User: The target is pyridoxamine 5'-phosphate oxidase from Halobacteria.

Target sequence: MVTMQLEADEIDEILRTAGSGVLSLCDGTETYAVPESFGYDGDALYFQLVHDDDSEKMAFIETTGTATVTVYSESPAESVVVRGSIEPVPDADHAIAMNAIAENAAIPTLNVSPTAALDDLTIDLYQLRPESVSGRAFGDRHEATEGDSLPLDDGQAFP

Starting binder: PSREEYARLYLLYRNILARFARDKELYRRNRELIRKWARKLAKGFGWSEEQQDAFVAFADEQLQ

The predicted pose of the binder on its target:
């Protein structure tokens, strides 16, 4: 059993192909974490966020200083955590955000319910530019070289 | 899906599309991107390729 840090290009590939993750927000006392689909273009994560006028999610976006986005899978066992400020995509950048979302091959849902497709819902574009990124892989398969833990390589343990 | 379902999906995204709806040159410059994006939305909804084409045409019609 080996825990490894992911290299920057591995993190990039995960973000470009994941298509969704958990967006975590806070108000200083309470946390609010929800799965959200996103696109990633190497510069920012872009979200199409569904809300109504009384959206708890939008209130938390306003109170959050640093949000996190967690991408996690069990097969392969790996995770990426991205930290940054979540903010509306400026109007001038809408095409960039839409392109990133359109190129995300793994958008499993549009987060739209058929029963909630009413005029009282809307979707807005939000972005999160990474201020910090970390990735870990947890392998049950490791090439034992000795005690075989990989304490501190730059995310790659054994050639 | 019917034309009504296309309209509902389009209106759900009205804020994202608003700038393109009010600026024809911006829409024209980004038309292929918007069509690709609209197809991805329809595909994510589980619609067939024919339905994806129809929604793209619907969205294009709304944006001019």
């Amino acid at each position: 059993m080996v825990t490894m840090q992911l290299e920057a290009d591995e993190i990039d590939e995960i973000l470009r192909t994941a298509g969704s993750g958990v967006l975590s927000l806070c108000d200083g006392t309470e946390t609010y974490a929800v799965p959200e689909s996103f696109g990633y273009d190497g510069d920012a994560l872009y979200f199409q966020l569904v809300h109504d006028d009384d959206s708890e999610k939008m209130a938390f976006i306003e109170t959050t200083g640093t949000a996190t986005v967690t991408v996690y899978s069990e097969s392969p066992a790996e995770s990426v955590v991205v930290r940054g400020s979540i903010e509306p995509v400026p109007d001038a950048d809408h095409a960039i955000a839409m392109n990133a979302i359109a190129e995300n091959a793994a958008i499993p849902t549009l987060n739209v319910s058929p029963t909630a497709a009413l005029d009282d819902l809307t979707i807005d574009l939000y972005q999160l530019r990474p201020e910090s990124v970390s990735g870990r892989a947890f392998g049950d398969r490791h090439e034992a070289t000795e005690g075989d833990s990989l304490p501190l390589d730059d995310g790659q343990a054994f050639p | 899906p019917s034309r009504e379902e296309y309209a509902r999906l389009y209106l759900l995204y009205r804020n994202i599309l608003a700038r393109f709806a009010r600026d024809k040159e911006l829409y024209r410059r980004n038309r292929e991107l918007i069509r690709k994006w609209a197809r991805k939305l329809a595909k994510g909804f589980g619609w067939s390729e024919e339905q994806q084409d129809a929604f793209v045409a619907f969205a294009d019609e709304q944006l001019q």

Model: All structures and binding effects discussed here are computed predictions, not measurements.

User: What does Arg14Lys+Trp37Phe do to the binder?

Model: Arg14 hydrogen-bonds to the target's Leu121 backbone, while Trp37 hydrogen-bonds to target Gln48 and rests on Met98. The pair is predicted to weaken binding, so the start remains the parent. Lys14 makes no lasting contact, and Phe37 meets target Met98 and Ile101 but lacks a hydrogen-bond donor for Gln48. Binder Lys40 gains a bond to the target's Ile101 backbone, apparently too little compensation.

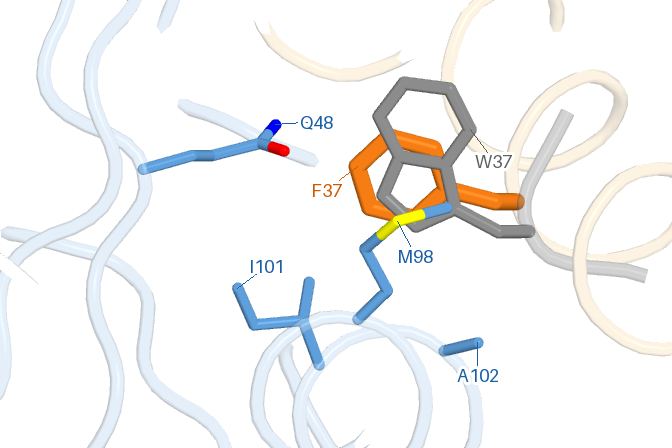
Trp37Phe, with the old side chain gray, the new one orange, and target Gln48, Met98 and Ile101 blue. Throughout, dashed lines are the polar contacts of just the one model drawn; the discussion ignores those that don't recur across predictions.

User: And Lys36Leu+Leu41Arg?

Model: Lys36 contacts target Ala102 and forms a salt bridge with Glu103; Leu41 grazes target Gln48. Binding is predicted to weaken greatly. No reliable pose emerges, so the cause is uncertain, though a long, charged arginine may fit poorly at position 41.

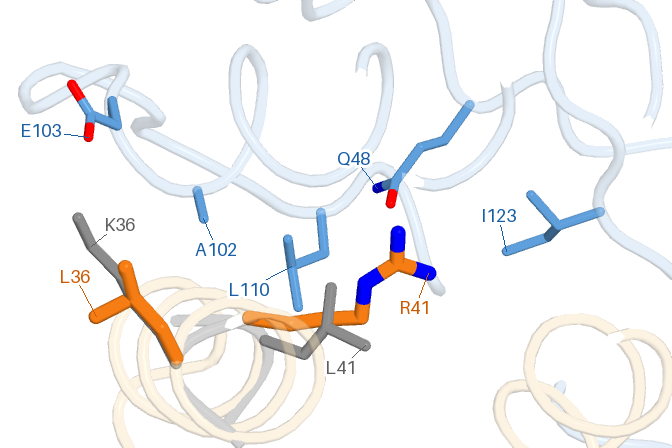
Lys36Leu+Leu41Arg laid onto the parent's pose, near target Gln48, Ala102 and Glu103.

User: What about Tyr6Leu+Leu11Arg?

Model: Neither original residue, both in the first helix, touches the target consistently. This design is predicted to strengthen binding and becomes the parent. Leu6 still makes no stable contact, while Arg11 just reaches target Asp119. Charge attraction may help, but so faint a contact cannot settle which change matters.

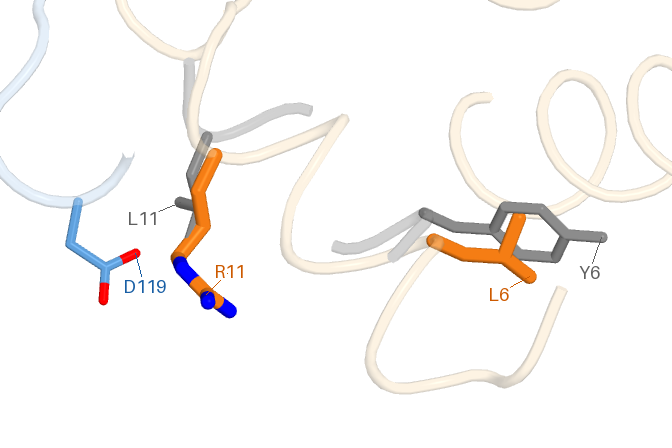
Tyr6Leu+Leu11Arg, shown with target Asp119.

User: How does Ile16Val fare?

Model: Ile16, in the first helix, nestles among target Gln48, Met98, Ile123 and Leu125. Shortening it is predicted to weaken binding, so isoleucine stays. Valine keeps the three hydrophobic partners but loses Gln48, suggesting that it fills this pocket less completely.

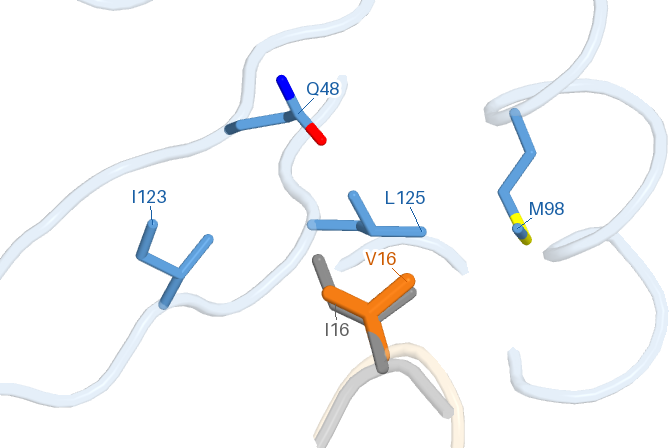
Ile16Val among target Gln48, Met98, Ile123 and Leu125.

User: What happens with Leu12Val+Tyr13Phe?

Model: Leu12 lies against target Leu121 and Ile123, and Tyr13 also leans on Ile123. Together the changes are predicted to weaken binding sharply. Val12 adds contacts with target Leu118 and Thr122 and a backbone hydrogen bond with Ile123, but Phe13 disengages and binder Ile16 loses target Gln48. Those losses may outweigh the gains, though neither change is isolated.

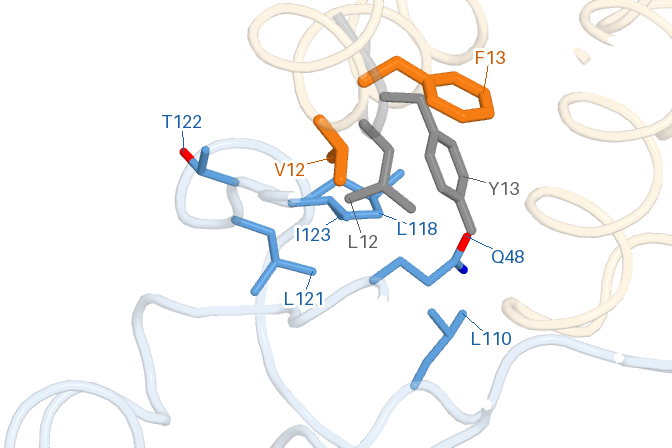
Leu12Val+Tyr13Phe beside target Leu118, Leu121, Thr122 and Ile123.

User: And Ile16Trp+Lys43Phe?

Model: Ile16 occupies the pocket around target Met98 and Ile123, and Lys43 touches target Ile107. The combination is predicted to weaken binding severely, with no dependable pose. Tryptophan may be too large for the pocket, although Phe43 could contribute.

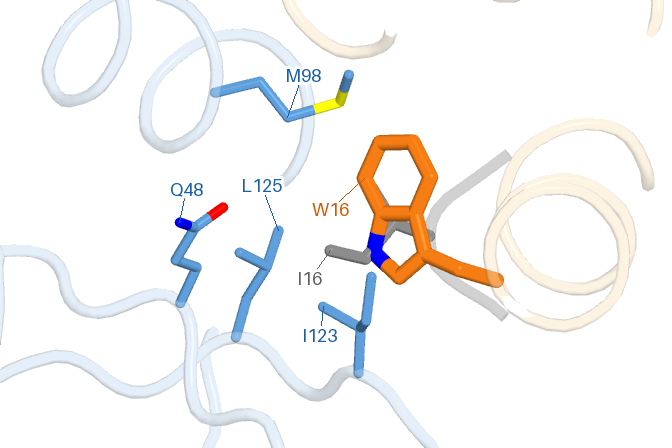
Ile16Trp with target Gln48, Met98, Ile123 and Leu125.

User: What about Ile16Arg+Lys40Asn?

Model: Ile16 fills that same pocket. Lys40 hydrogen-bonds to the target backbone at Ala102, Asn104 and Ala106 and lies against Ala102 and Pro108. Binding is again predicted to weaken greatly, and the binder cannot be placed with confidence. Burying a charge among hydrophobic residues and shortening lysine's reach are both plausible costs.

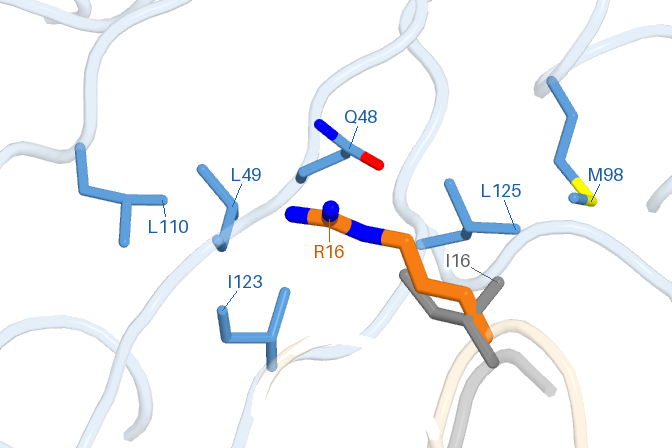
Ile16Arg laid onto the parent's pose, among target Met98, Ile123 and Leu125.

User: What does Asn30Trp do?

Model: Asn30, in the second helix, only brushes target Ala95. This single change is predicted to weaken binding drastically. There is no trustworthy pose to inspect, but the position may lack room for a bulky ring against the target helix.

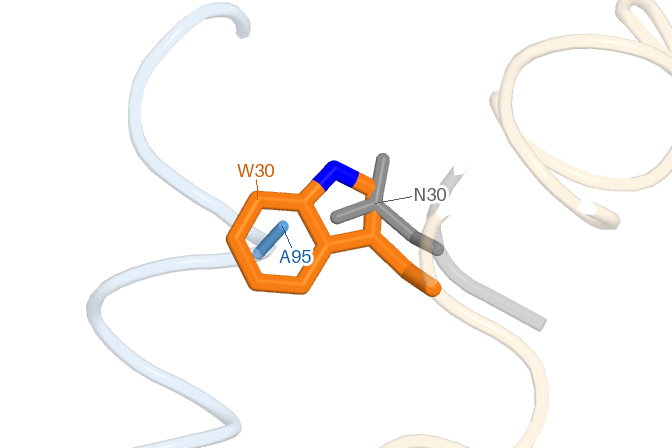
Asn30Trp next to target Ala95.

User: And Leu33Ile?

Model: Leu33 sits against the target helix at Ala95, Met98 and Asn99. The swap is predicted to strengthen binding and is carried forward. Ile33 keeps the same partners, while binder Asn30 settles onto target Ala95 and binder Lys36 hydrogen-bonds to target Asn99. Branching closer to the backbone may seat the helices together better.

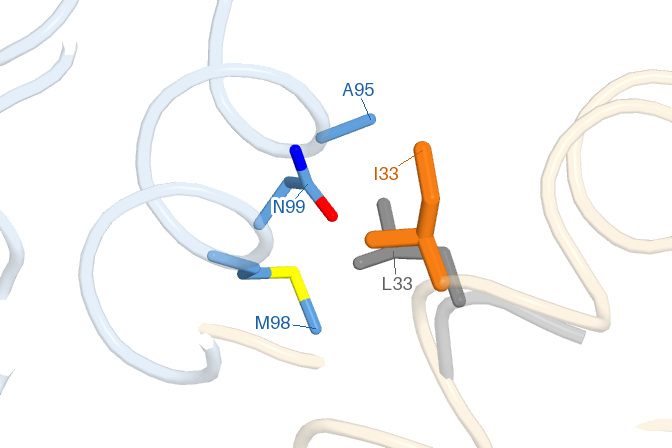
Leu33Ile against target Ala95, Met98 and Asn99.

User: How about Arg14Lys+Leu41Gln?

Model: Arg14 bonds to the target's Leu121 backbone, and Leu41 skims target Gln48 and Ile107. The pair is predicted to strengthen binding, giving a new parent. Lys14 loses its contact, but Gln41 hydrogen-bonds to target Gln48. Elsewhere, binder Arg8, Ile34 and Lys40 gain target Asp119, Met98 and Ile101, respectively, while Ile33 loses target Ala95 and Lys36 its bond to target Asn99. A neutral polar partner for Gln48 is a plausible benefit, though it is not tested alone.

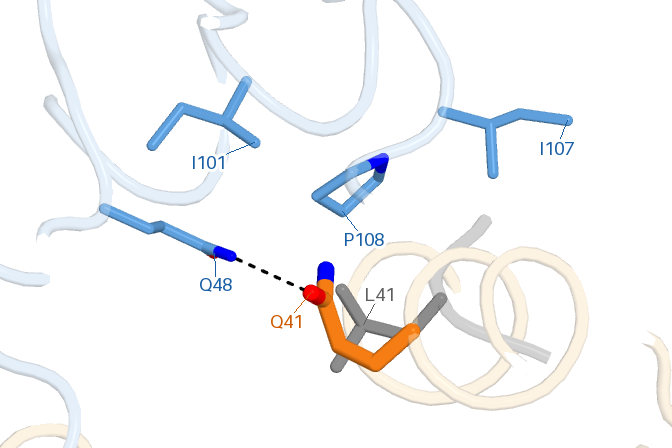
Leu41Gln near target Gln48, Ile107 and Pro108.

User: What does Phe20Trp do?

Model: Phe20 covers target His94, Ala95 and Met98. Predicted binding is essentially unchanged, so the parent stays. Trp20 covers the same residues, suggesting that either aromatic ring suits this surface.

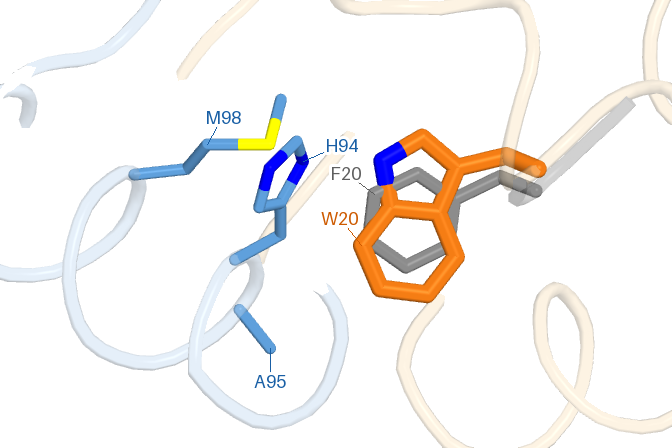
Phe20Trp over target His94, Ala95 and Met98.

User: And Phe45Trp?

Model: Phe45 rests on target Leu118. The change is predicted to leave binding about the same and is not kept. Trp45 also reaches target Leu110, but the extra contact seems to bring no net benefit.

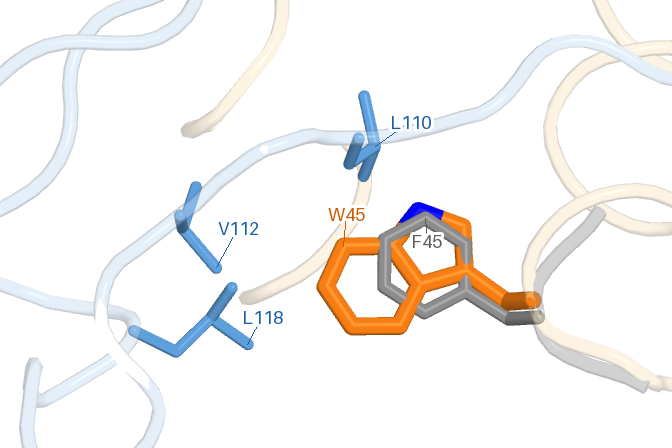
Phe45Trp with target Leu110, Val112 and Leu118.

User: What about Phe20Trp+Phe45Leu?

Model: Phe20 meets target His94, Ala95 and Met98, and Phe45 meets target Leu118. Predicted binding stays level with the parent, which is retained. Trp20 keeps its partners, Leu45 loses contact, and the salt bridges from binder Arg8 and Arg11 to target Asp119 disappear. These lost contacts may be dispensable.

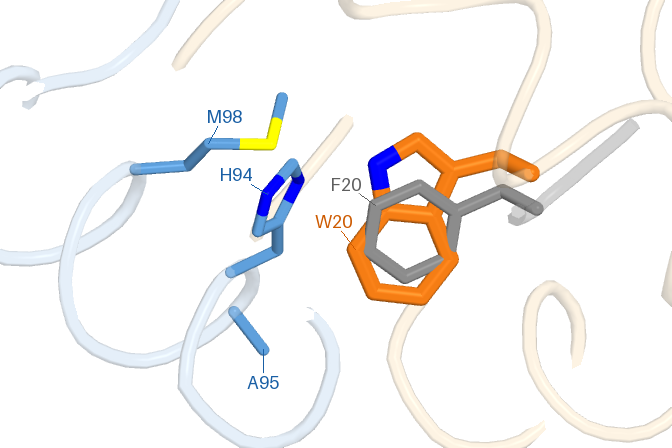
Phe20Trp beside target His94, Ala95 and Met98.

User: How does Lys36Leu+Gln41Asn fare?

Model: Lys36 touches target Ala102 and pairs with Glu103, while Gln41 bonds to target Gln48. Little difference in binding is predicted, and the parent stands. Leu36 keeps Ala102 without the salt bridge; Asn41 preserves the Gln48 bond and touches target Pro108. Either amide appears adequate, and tolerance of Leu36 here points toward Arg41 as the earlier problem.

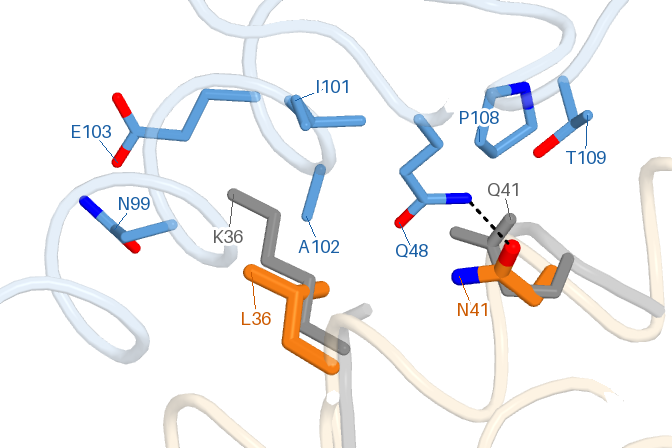
Lys36Leu+Gln41Asn with target Gln48, Ala102, Glu103 and Pro108.

User: And Tyr13Val+Ile34Asp?

Model: Tyr13 lies on target Ile123, and Ile34 on target Met98. This design is predicted to weaken binding greatly. Both replacements scarcely reach those partners. Lost hydrophobic packing and a carboxylate beside methionine are likely costs, but their shares cannot be separated.

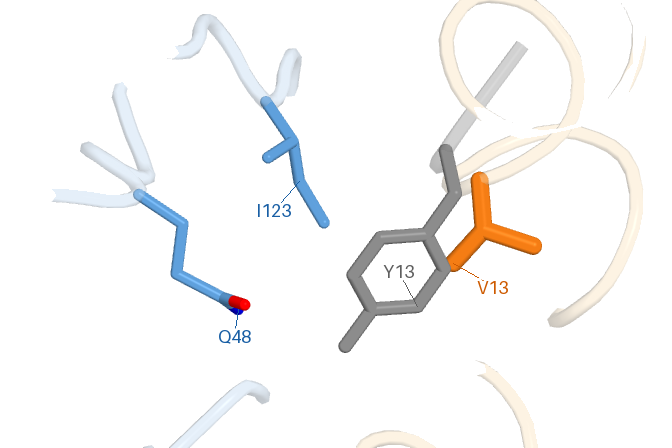
Tyr13Val near target Gln48 and Ile123.

User: What happens with Arg8Glu+Arg22Lys?

Model: Arg8 contacts target Leu118 and forms a salt bridge with Asp119; Arg22 grazes target Asp91. Predicted binding hardly moves, so the parent stays. Lys22 has no lasting contact, and Glu8 keeps Leu118 but puts a like charge near Asp119. Binder Arg11 trades its salt bridge for bonds to the target backbone at Leu118 and Leu121, which may compensate.

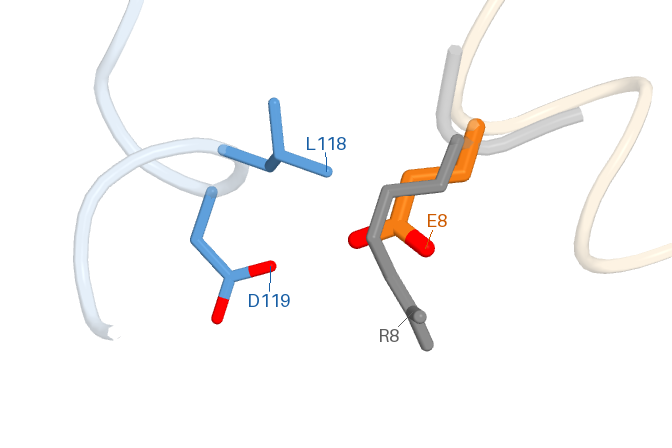
Arg8Glu beside target Leu118 and Asp119.

User: Which design is best overall?

Model: The one carrying Tyr6Leu+Leu11Arg+Arg14Lys+Leu33Ile+Leu41Gln, a combination predicted to strengthen binding greatly over the start, with a confidently modelled interface.

Final binder: PSREELARLYRLYKNILARFARDKELYRRNREIIRKWARKQAKGFGWSEEQQDAFVAFADEQLQ

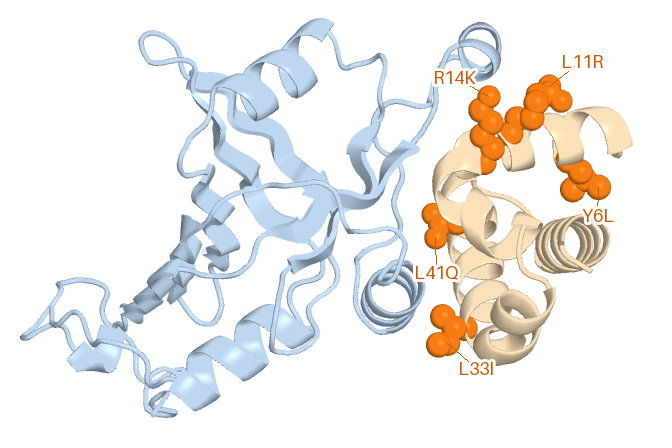
The final complex, with the target pale blue, the binder pale orange and side chains differing from the start as orange spheres.

User: What does this target want from a binder?

Model: The predictions favor closely fitted hydrophobic side chains over target Met98, Ile123 and Leu125. On the binder, that means isoleucine at 16 and 33, supported by Leu12, Tyr13, Ile34 and an aromatic ring at 20.

Around this core, they favor hydrogen-bond partners for target Gln48, namely binder Trp37 and an amide at 41, plus Lys40 reaching the target backbone near Ala102, though this evidence comes from paired changes. Binder position 45 and the salt bridges to target Glu103 and Asp119 appear more forgiving.

They argue against shrinking binder Ile16 or placing tryptophan at 30. Paired changes also suggest avoiding bulk or charge at 16, replacement of Tyr13, an acid at 34 and arginine at 41.